# A nanobody against a gammaproteobacterial antitoxin

The binder covers a largely helical surface of an antitoxin from Gammaproteobacteria, where aromatic and aliphatic side chains lie among acidic ones, and reaches onto neighbouring strands and loops.

Target sequence: MLTLGAREAKNEFGRMLDAAQRENVLIEKKGRPVAVVLSIEEYQLLENAHDKLWEMLAKTSEIEGLISDKESEDFLKSLRNAKD

Starting nanobody: DVQLVESGGGLVQAGGSLRVSCAASGRDIIIFKMGWFRQAPGKEREFVAAIKWLSGSTYYADSVKGRFTISRDSAKNTVYLQMNSLKPEDTAVYYCAAAVVKLDLESPRLLPAIYWGQGTQVTVSS

Modelled complex:
């Protein structure tokens, strides 16, 4: 994930958009995160991941639906690899 | 970090209407989808309706199509379910669910997560 200040993102807007095609971009203002810039492809990947998780969780009787941070990361990685 | 607060459940006669809502609160999240599931006593939990946050596209279980309408207020991070023409078989605990992406600031990355509400009872009497 690339981090940019808000002034830098404004002054380098085209470069920021190009960087977002390769990695997610975090925008900070006075050292505080205020926005994330995603490519459309990354957004669709996250949405597809959620659609699959949604289907899986709808088939269980368990109410606790939180997956650990590691499980979420591993799931996302498996979806990226399957597209190869 | 994310809390879902449901409201609007209750008792209603068959043929009646009820509206439930669910507000998501939390920081450093991006909502991708919100929706509703329900579980009647002795039955498996079933999908009811969902709305995709960016596009506004809606999805319904066949059993509720034409009777239920899901909508959102993105400024309030709130989803609504308008339930019309209610039947006794609609009696269940209705659970709000939210598909979000969390920003993990310590290892800056985006993490998918799903959160559930505590449920609200809807009872339809004949």
């Amino acid at each position: 994930m690339l981090t940019l200040g808000a002034r830098e993102a404004k002054n380098e807007f085209g470069r920021m958009l190009d960087a977002a095609q390769r990695e997610n971009v975090l925008i900070e203002k006075k050292g505080r995160p205020v926005a994330v810039v995603l490519s459309i492809e990354e957004y669709q990947l996250l949405e597809n991941a959620h659609d699959k998780l949604w289907e899986m969780l709808a088939k269980t009787s368990e109410i606790e639906g939180l997956i650990s941070d590691k499980e979420s990361e591993d799931f996302l990685k498996s979806l990226r690899n399957a597209k190869d | 970090d994310v809390q879902l607060v449901e409201s609007g459940g209750g008792l209603v006669q068959a043929g009646g209407s009820l509206r439930v809502s669910c507000a998501a609160s939390g920081r450093d999240i991006i909502i991708f989808k919100m929706g509703w599931f329900r579980q009647a006593p002795g039955k498996e939990r079933e999908f009811v309706a969902a709305i995709k946050w960016l596009s506004g596209s809606t999805y319904y279980a066949d059993s509720v199509k034409g009777r239920f309408t899901i909508s959102r207020d993105s400024a309030k991070n709130t989803v609504y379910l308008q339930m019309n023409s209610l039947k006794p078989e609609d009696t269940a605990v209705y659970y709000c669910a939210a598909a979000v992406v969390k920003l993990d600031l310590e290892s800056p990355r985006l993490l998918p997560a799903i959160y559930w509400g505590q449920g609200t009872q809807v009872t339809v009497s004949s």

All structures and binding outcomes here are computed estimates, not measurements. Numbering is sequential along each chain rather than by antibody convention. Each round mutates the template, meaning the best design so far, and is judged against it.

## CDR3 and the target's N-terminus

Round 1 tries Pro108→Glu + Leu110→Phe in CDR3, the binder's third binding loop, and there is reason to expect weaker binding. In the template, both residues touch target Met1, and Leu110 also meets target Val36 and Leu38. The variant cannot be placed reliably, so its contacts are unknown, though a charge may suit this greasy patch poorly.

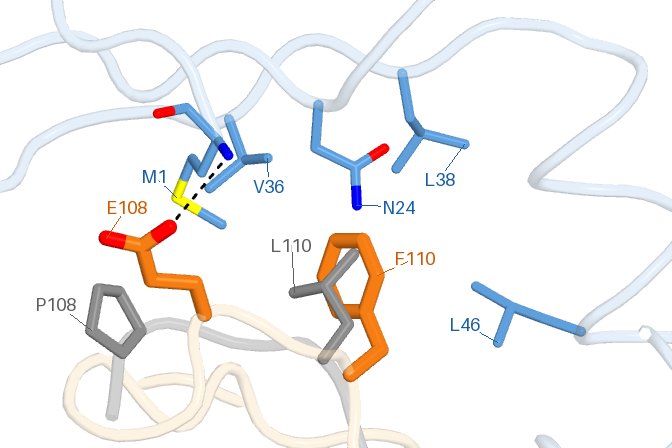
Pro108→Glu + Leu110→Phe near target Met1, Val36 and Leu38, with old side chains gray, new ones orange and target residues blue. Each close-up shows one of several predicted models, with close polar atoms joined by dashes; the text follows the consensus of the predictions, so the two can differ.

Should round 2's Pro108→Gly + Leu110→Phe be adopted, the target is predicted to be held more weakly. Gly108 trades target Met1 for a backbone hydrogen bond to Asn24, while Phe110 lies against target Asn24, Val36, Leu38 and Leu46. These contacts do not explain the loss; perhaps the loop misses proline's stiffness. The starting design remains the template.

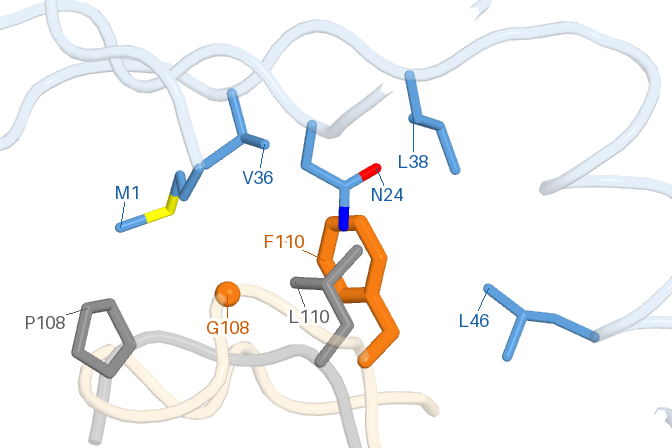
Pro108→Gly + Leu110→Phe beside target Met1, Asn24, Val36, Leu38 and Leu46.

## The central helix and the acidic helix

In round 3, the modelled grip of the Lys33→Ile + Ala113→Lys variant tightens. In CDR1, position 33 gives up a salt bridge to target Asp51 but keeps Trp54 and adds His50, all on the central helix. In CDR3, Ala113 only grazed target His50; Lys113 hydrogen-bonds to it through the backbone and takes over binder Lys102's salt bridge to Asp69, on the target's acidic helix. Either the nonpolar packing or the new pairing could be responsible, and both mutations enter the template.

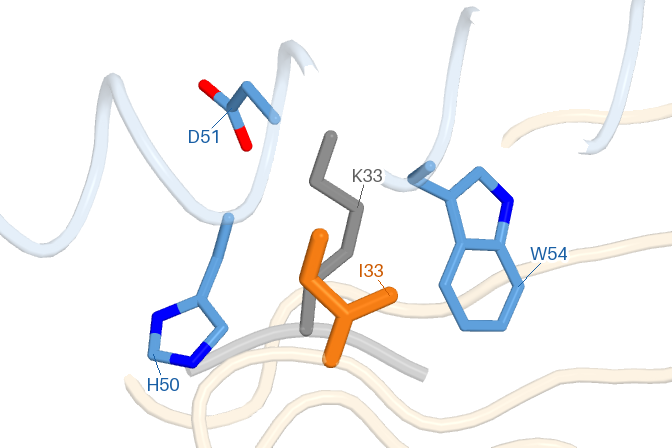
Lys33→Ile beside target His50, Asp51 and Trp54.

Round 4 brings Pro108→Ala + Leu111→Pro, and there is reason to expect much weaker binding. The template's Pro108 rests on target Met1, and its Leu111 on target Asp69 and Glu73. No dependable model of the new complex emerges. Removing one proline and inserting another plausibly reshapes CDR3.

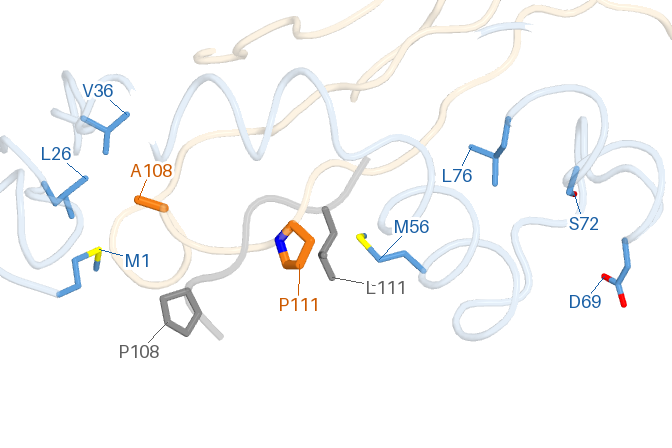
Pro108→Ala + Leu111→Pro with target Met1, Asp69, Ser72 and Leu76.

Should Val100→Leu + Leu111→Gln be adopted in round 5, a weaker hold is expected. Position 100 loses its backbone hydrogen bond to target His50, and Gln111 only brushes the acidic helix where leucine sat snugly. Binder Pro112 gains some packing, apparently too little to compensate.

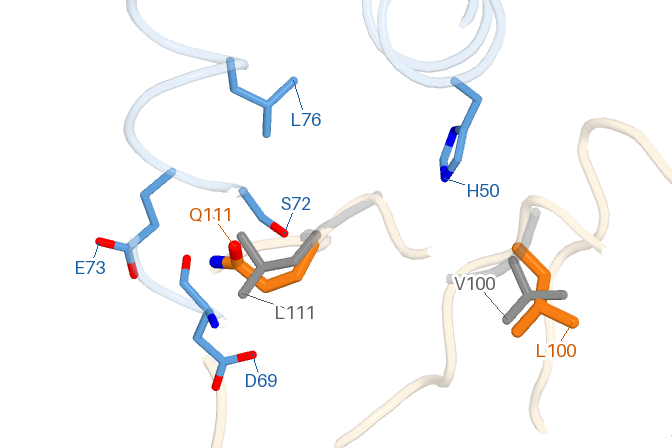
Val100→Leu + Leu111→Gln near target His50, Asp69, Ser72 and Glu73.

In round 6, the predicted grip of the Arg27→Tyr + Pro112→Leu variant loosens sharply. Arg27, in CDR1, sat near the like charge of target Arg32. Pro112 nestled against target Ala49, His50 and Leu76, its backbone hydrogen-bonded to Ser72. The variant has no trustworthy placement, but since relieving repulsion should do little harm, the lost proline is the likelier cause.

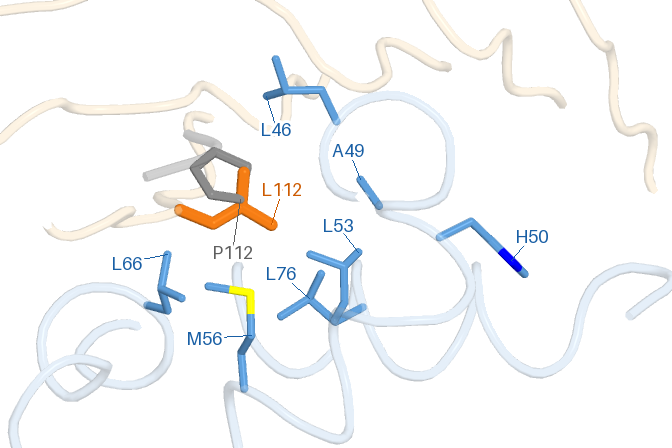
Pro112→Leu among target Ala49, His50, Leu53 and Leu76.

## CDR1 and its CDR3 neighbours

There is reason to expect that round 7's Asp28→Tyr + Ile33→Lys makes binding neither appreciably stronger nor weaker. Tyr28 keeps contact with target Pro33 but forfeits aspartate's salt bridge to target Arg32. Lys33 recovers its bridge to target Asp51 and leaves His50. The template is unchanged. Restoring lysine at no net cost hints that Lys113 mattered more in round 3, although Tyr28 clouds the comparison.

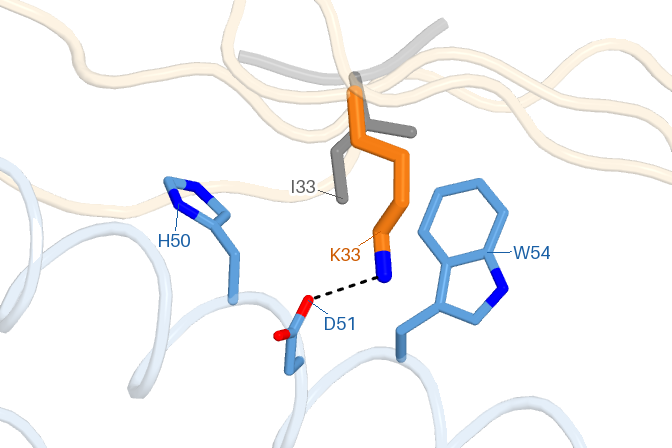
Ile33→Lys beside target His50, Asp51 and Trp54.

Should round 8's Phe32→Leu + Lys113→Ala be adopted, the target is predicted to be held far more weakly. Phe32 spanned target Tyr43, Leu46, Glu47 and His50, while Lys113 paired with target Asp69. How the variant would sit is uncertain. Losing a broad aromatic face and a salt bridge together probably undermines contact with both helices.

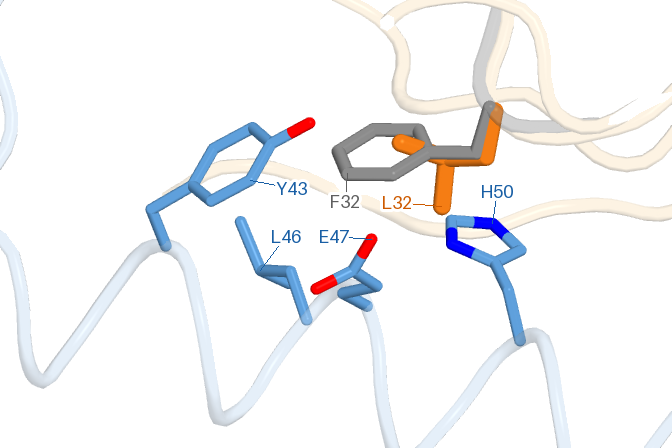
Phe32→Leu, laid onto the earlier design's pose, with target Tyr43, Leu46, Glu47 and His50.

In round 9, the computed grip of the Val100→Thr + Leu110→Tyr variant loosens greatly. Val100 offered a backbone hydrogen bond to target His50, and Leu110 sat among target Met1, Asn24, Leu38 and Leu46. New contacts cannot be assigned with confidence. Threonine resembles valine in shape, so suspicion falls on tyrosine's bulk and hydroxyl in a mostly nonpolar site.

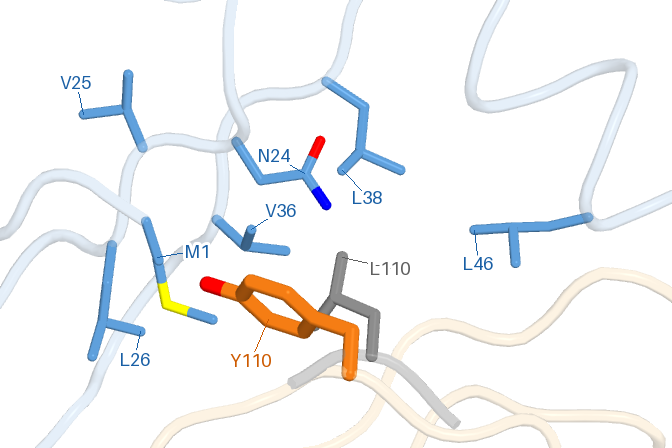
Leu110→Tyr among target Met1, Asn24, Val36, Leu38 and Leu46.

Round 10 tests Met34→Phe + Leu110→Lys, and there is reason to expect far weaker binding. Met34, in CDR1, hardly reached target Trp54, whereas Leu110 occupied the patch around target Leu38. Without a reliable structure, two explanations stay open: lysine may bury a charge, or phenylalanine may crowd the nanobody's own core.

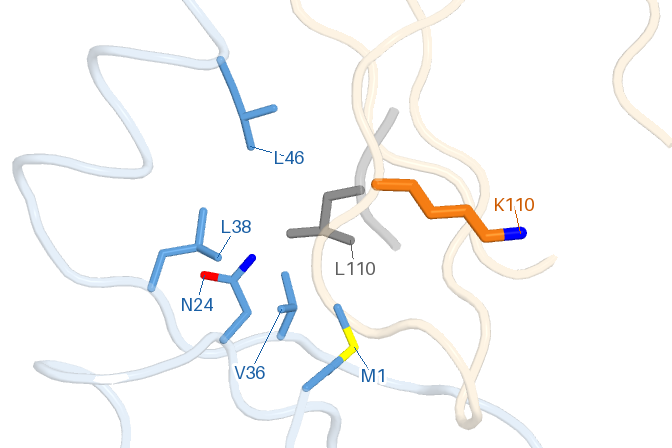
Leu110→Lys, laid onto the earlier design's pose, near target Met1, Val36, Leu38 and Leu46.

Should Asp28→Phe + Ile33→Arg be adopted in round 11, the target is expected to be held about equally tightly. Phe28 stays on target Pro33 without the bridge to Arg32, while Arg33 lies against target Trp54 and pairs with Asp51. As in round 7, one salt bridge may offset another. The round 3 design remains the template.

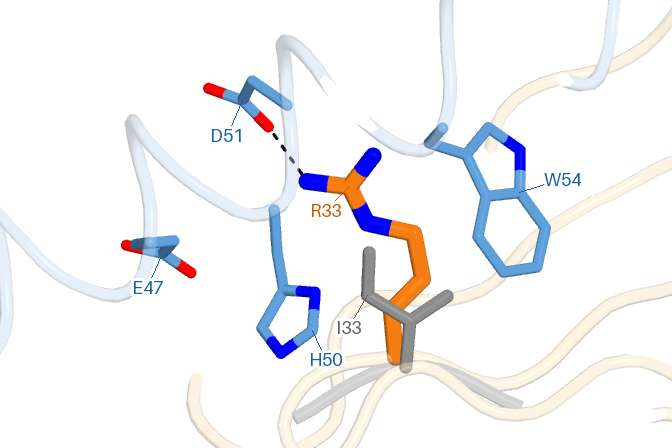
Ile33→Arg with target Glu47, His50, Asp51 and Trp54.

## The middle of CDR3

In round 12, the modelled grip of the Asp104→Leu + Arg109→Glu variant loosens drastically. Asp104 made only glancing contact with target Leu26 and Pro33, but Arg109 formed a salt bridge with target Glu73. The variant finds no convincing position, plausibly because reversing that charge turns attraction into repulsion.

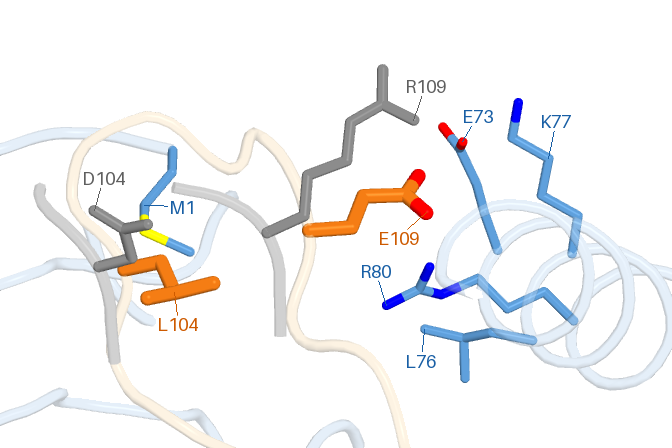
Asp104→Leu + Arg109→Glu with target Met1, Glu73, Lys77 and Arg80.

There is reason to expect that round 13's Leu105→Tyr + Pro108→Met weakens binding. Leu105 touched target Leu26, Glu28, Gly31, Arg32 and Pro33, of which tyrosine retains only Pro33. Position 108 shifts from target Met1 to Leu26, and binder Leu103 and Leu110 each lose some packing. The larger side chains seem to unsettle the loop's fit.

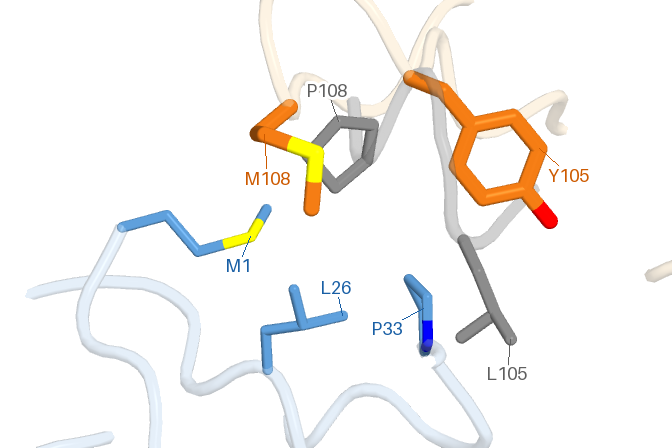
Leu105→Tyr + Pro108→Met, with the old binder laid onto the new pose, near target Met1, Leu26 and Pro33.

## Around target His50 and Tyr43

Should round 14's Ala99→Ser + Val101→Thr be adopted, the target is predicted to be held more tightly. In CDR3, Ala99 leaned on target His50 and Val101 scarcely reached it. Both replacements hydrogen-bond to that histidine, and Ser99 also meets target Trp54. Small hydroxyl side chains probably satisfy the polar ring without crowding it. Both join the template, their separate contributions unknown.

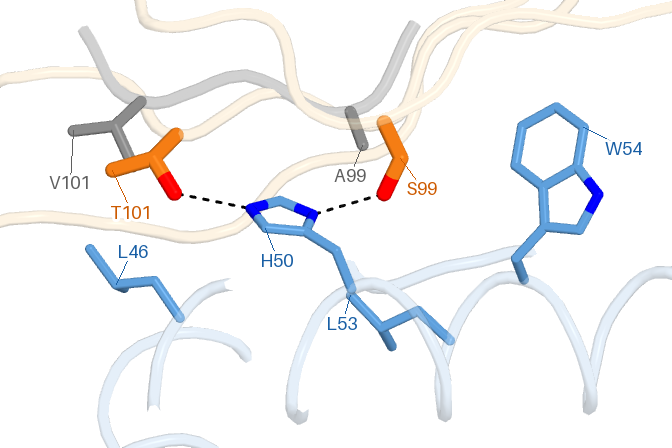
Ala99→Ser + Val101→Thr beside target Leu46, His50, Leu53 and Trp54.

In round 15, the computed grip of the Asp28→Tyr + Leu54→Asn variant tightens. Asp28 has no consistent partner in this template, whereas Tyr28 rests on target Pro33. In CDR2, Asn54 replaces leucine's nonpolar contact with target Tyr43 by a hydrogen bond. Aromatic rings suit proline and amides suit tyrosine's hydroxyl, so either may help. Both are carried forward.

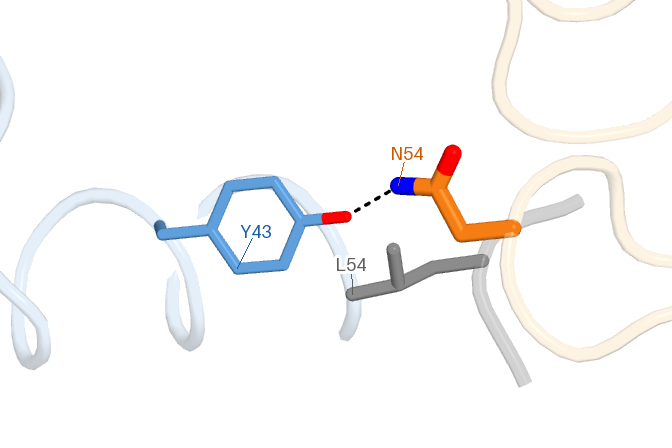
Leu54→Asn beside target Tyr43.

Round 16 tries Phe32→Leu + Ala98→Arg, and there is reason to expect weaker binding. Leu32 keeps target His50 but loses Tyr43, Leu46 and Glu47. Arg98, in CDR3, only skims target Trp54, as alanine did. Together with round 8, this suggests that leucine cannot cover the helix as phenylalanine does.

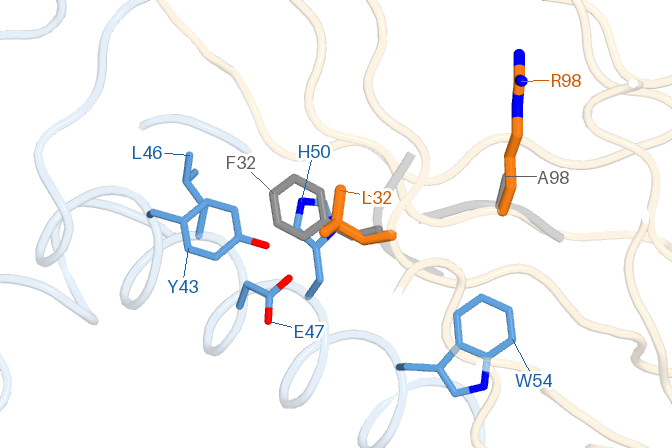
Phe32→Leu + Ala98→Arg with target Tyr43, Leu46, Glu47, His50 and Trp54.

## The whole interface

The best design is that of round 15, predicted to bind far better than the start. It carries Asp28→Tyr + Lys33→Ile + Leu54→Asn + Ala99→Ser + Val101→Thr + Ala113→Lys.

Final nanobody: DVQLVESGGGLVQAGGSLRVSCAASGRYIIIFIMGWFRQAPGKEREFVAAIKWNSGSTYYADSVKGRFTISRDSAKNTVYLQMNSLKPEDTAVYYCAASVTKLDLESPRLLPKIYWGQGTQVTVSS

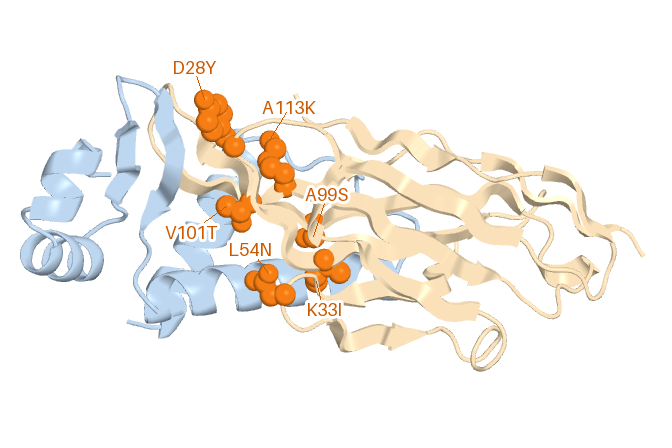
The final complex, with the target pale blue, the binder pale orange and side chains that differ from the start as orange spheres.

Because mutations came in pairs, preferences at single positions are inferences. Along the target's central helix, the predictions favor an aromatic binder Phe32, small hydroxyl groups at 99 and 101 for target His50, and an amide at 54 for target Tyr43, accompanied by Tyr28 on target Pro33. Binder position 33 accepts isoleucine or a long basic side chain against target Trp54. The binder's unvaried Phe37 and Lys52 also engage this helix.

Facing target Asp69 and Glu73, the predictions favor positive charges at binder 113 and 109, with Leu111 and Pro112 between them. Toward the target's N-terminus and strands, they favor binder Leu105, Pro108 and Leu110. They argue against replacing the CDR3 prolines, putting aromatic or charged groups at 110, enlarging 105, shrinking Phe32, or turning a negative charge toward target Glu73.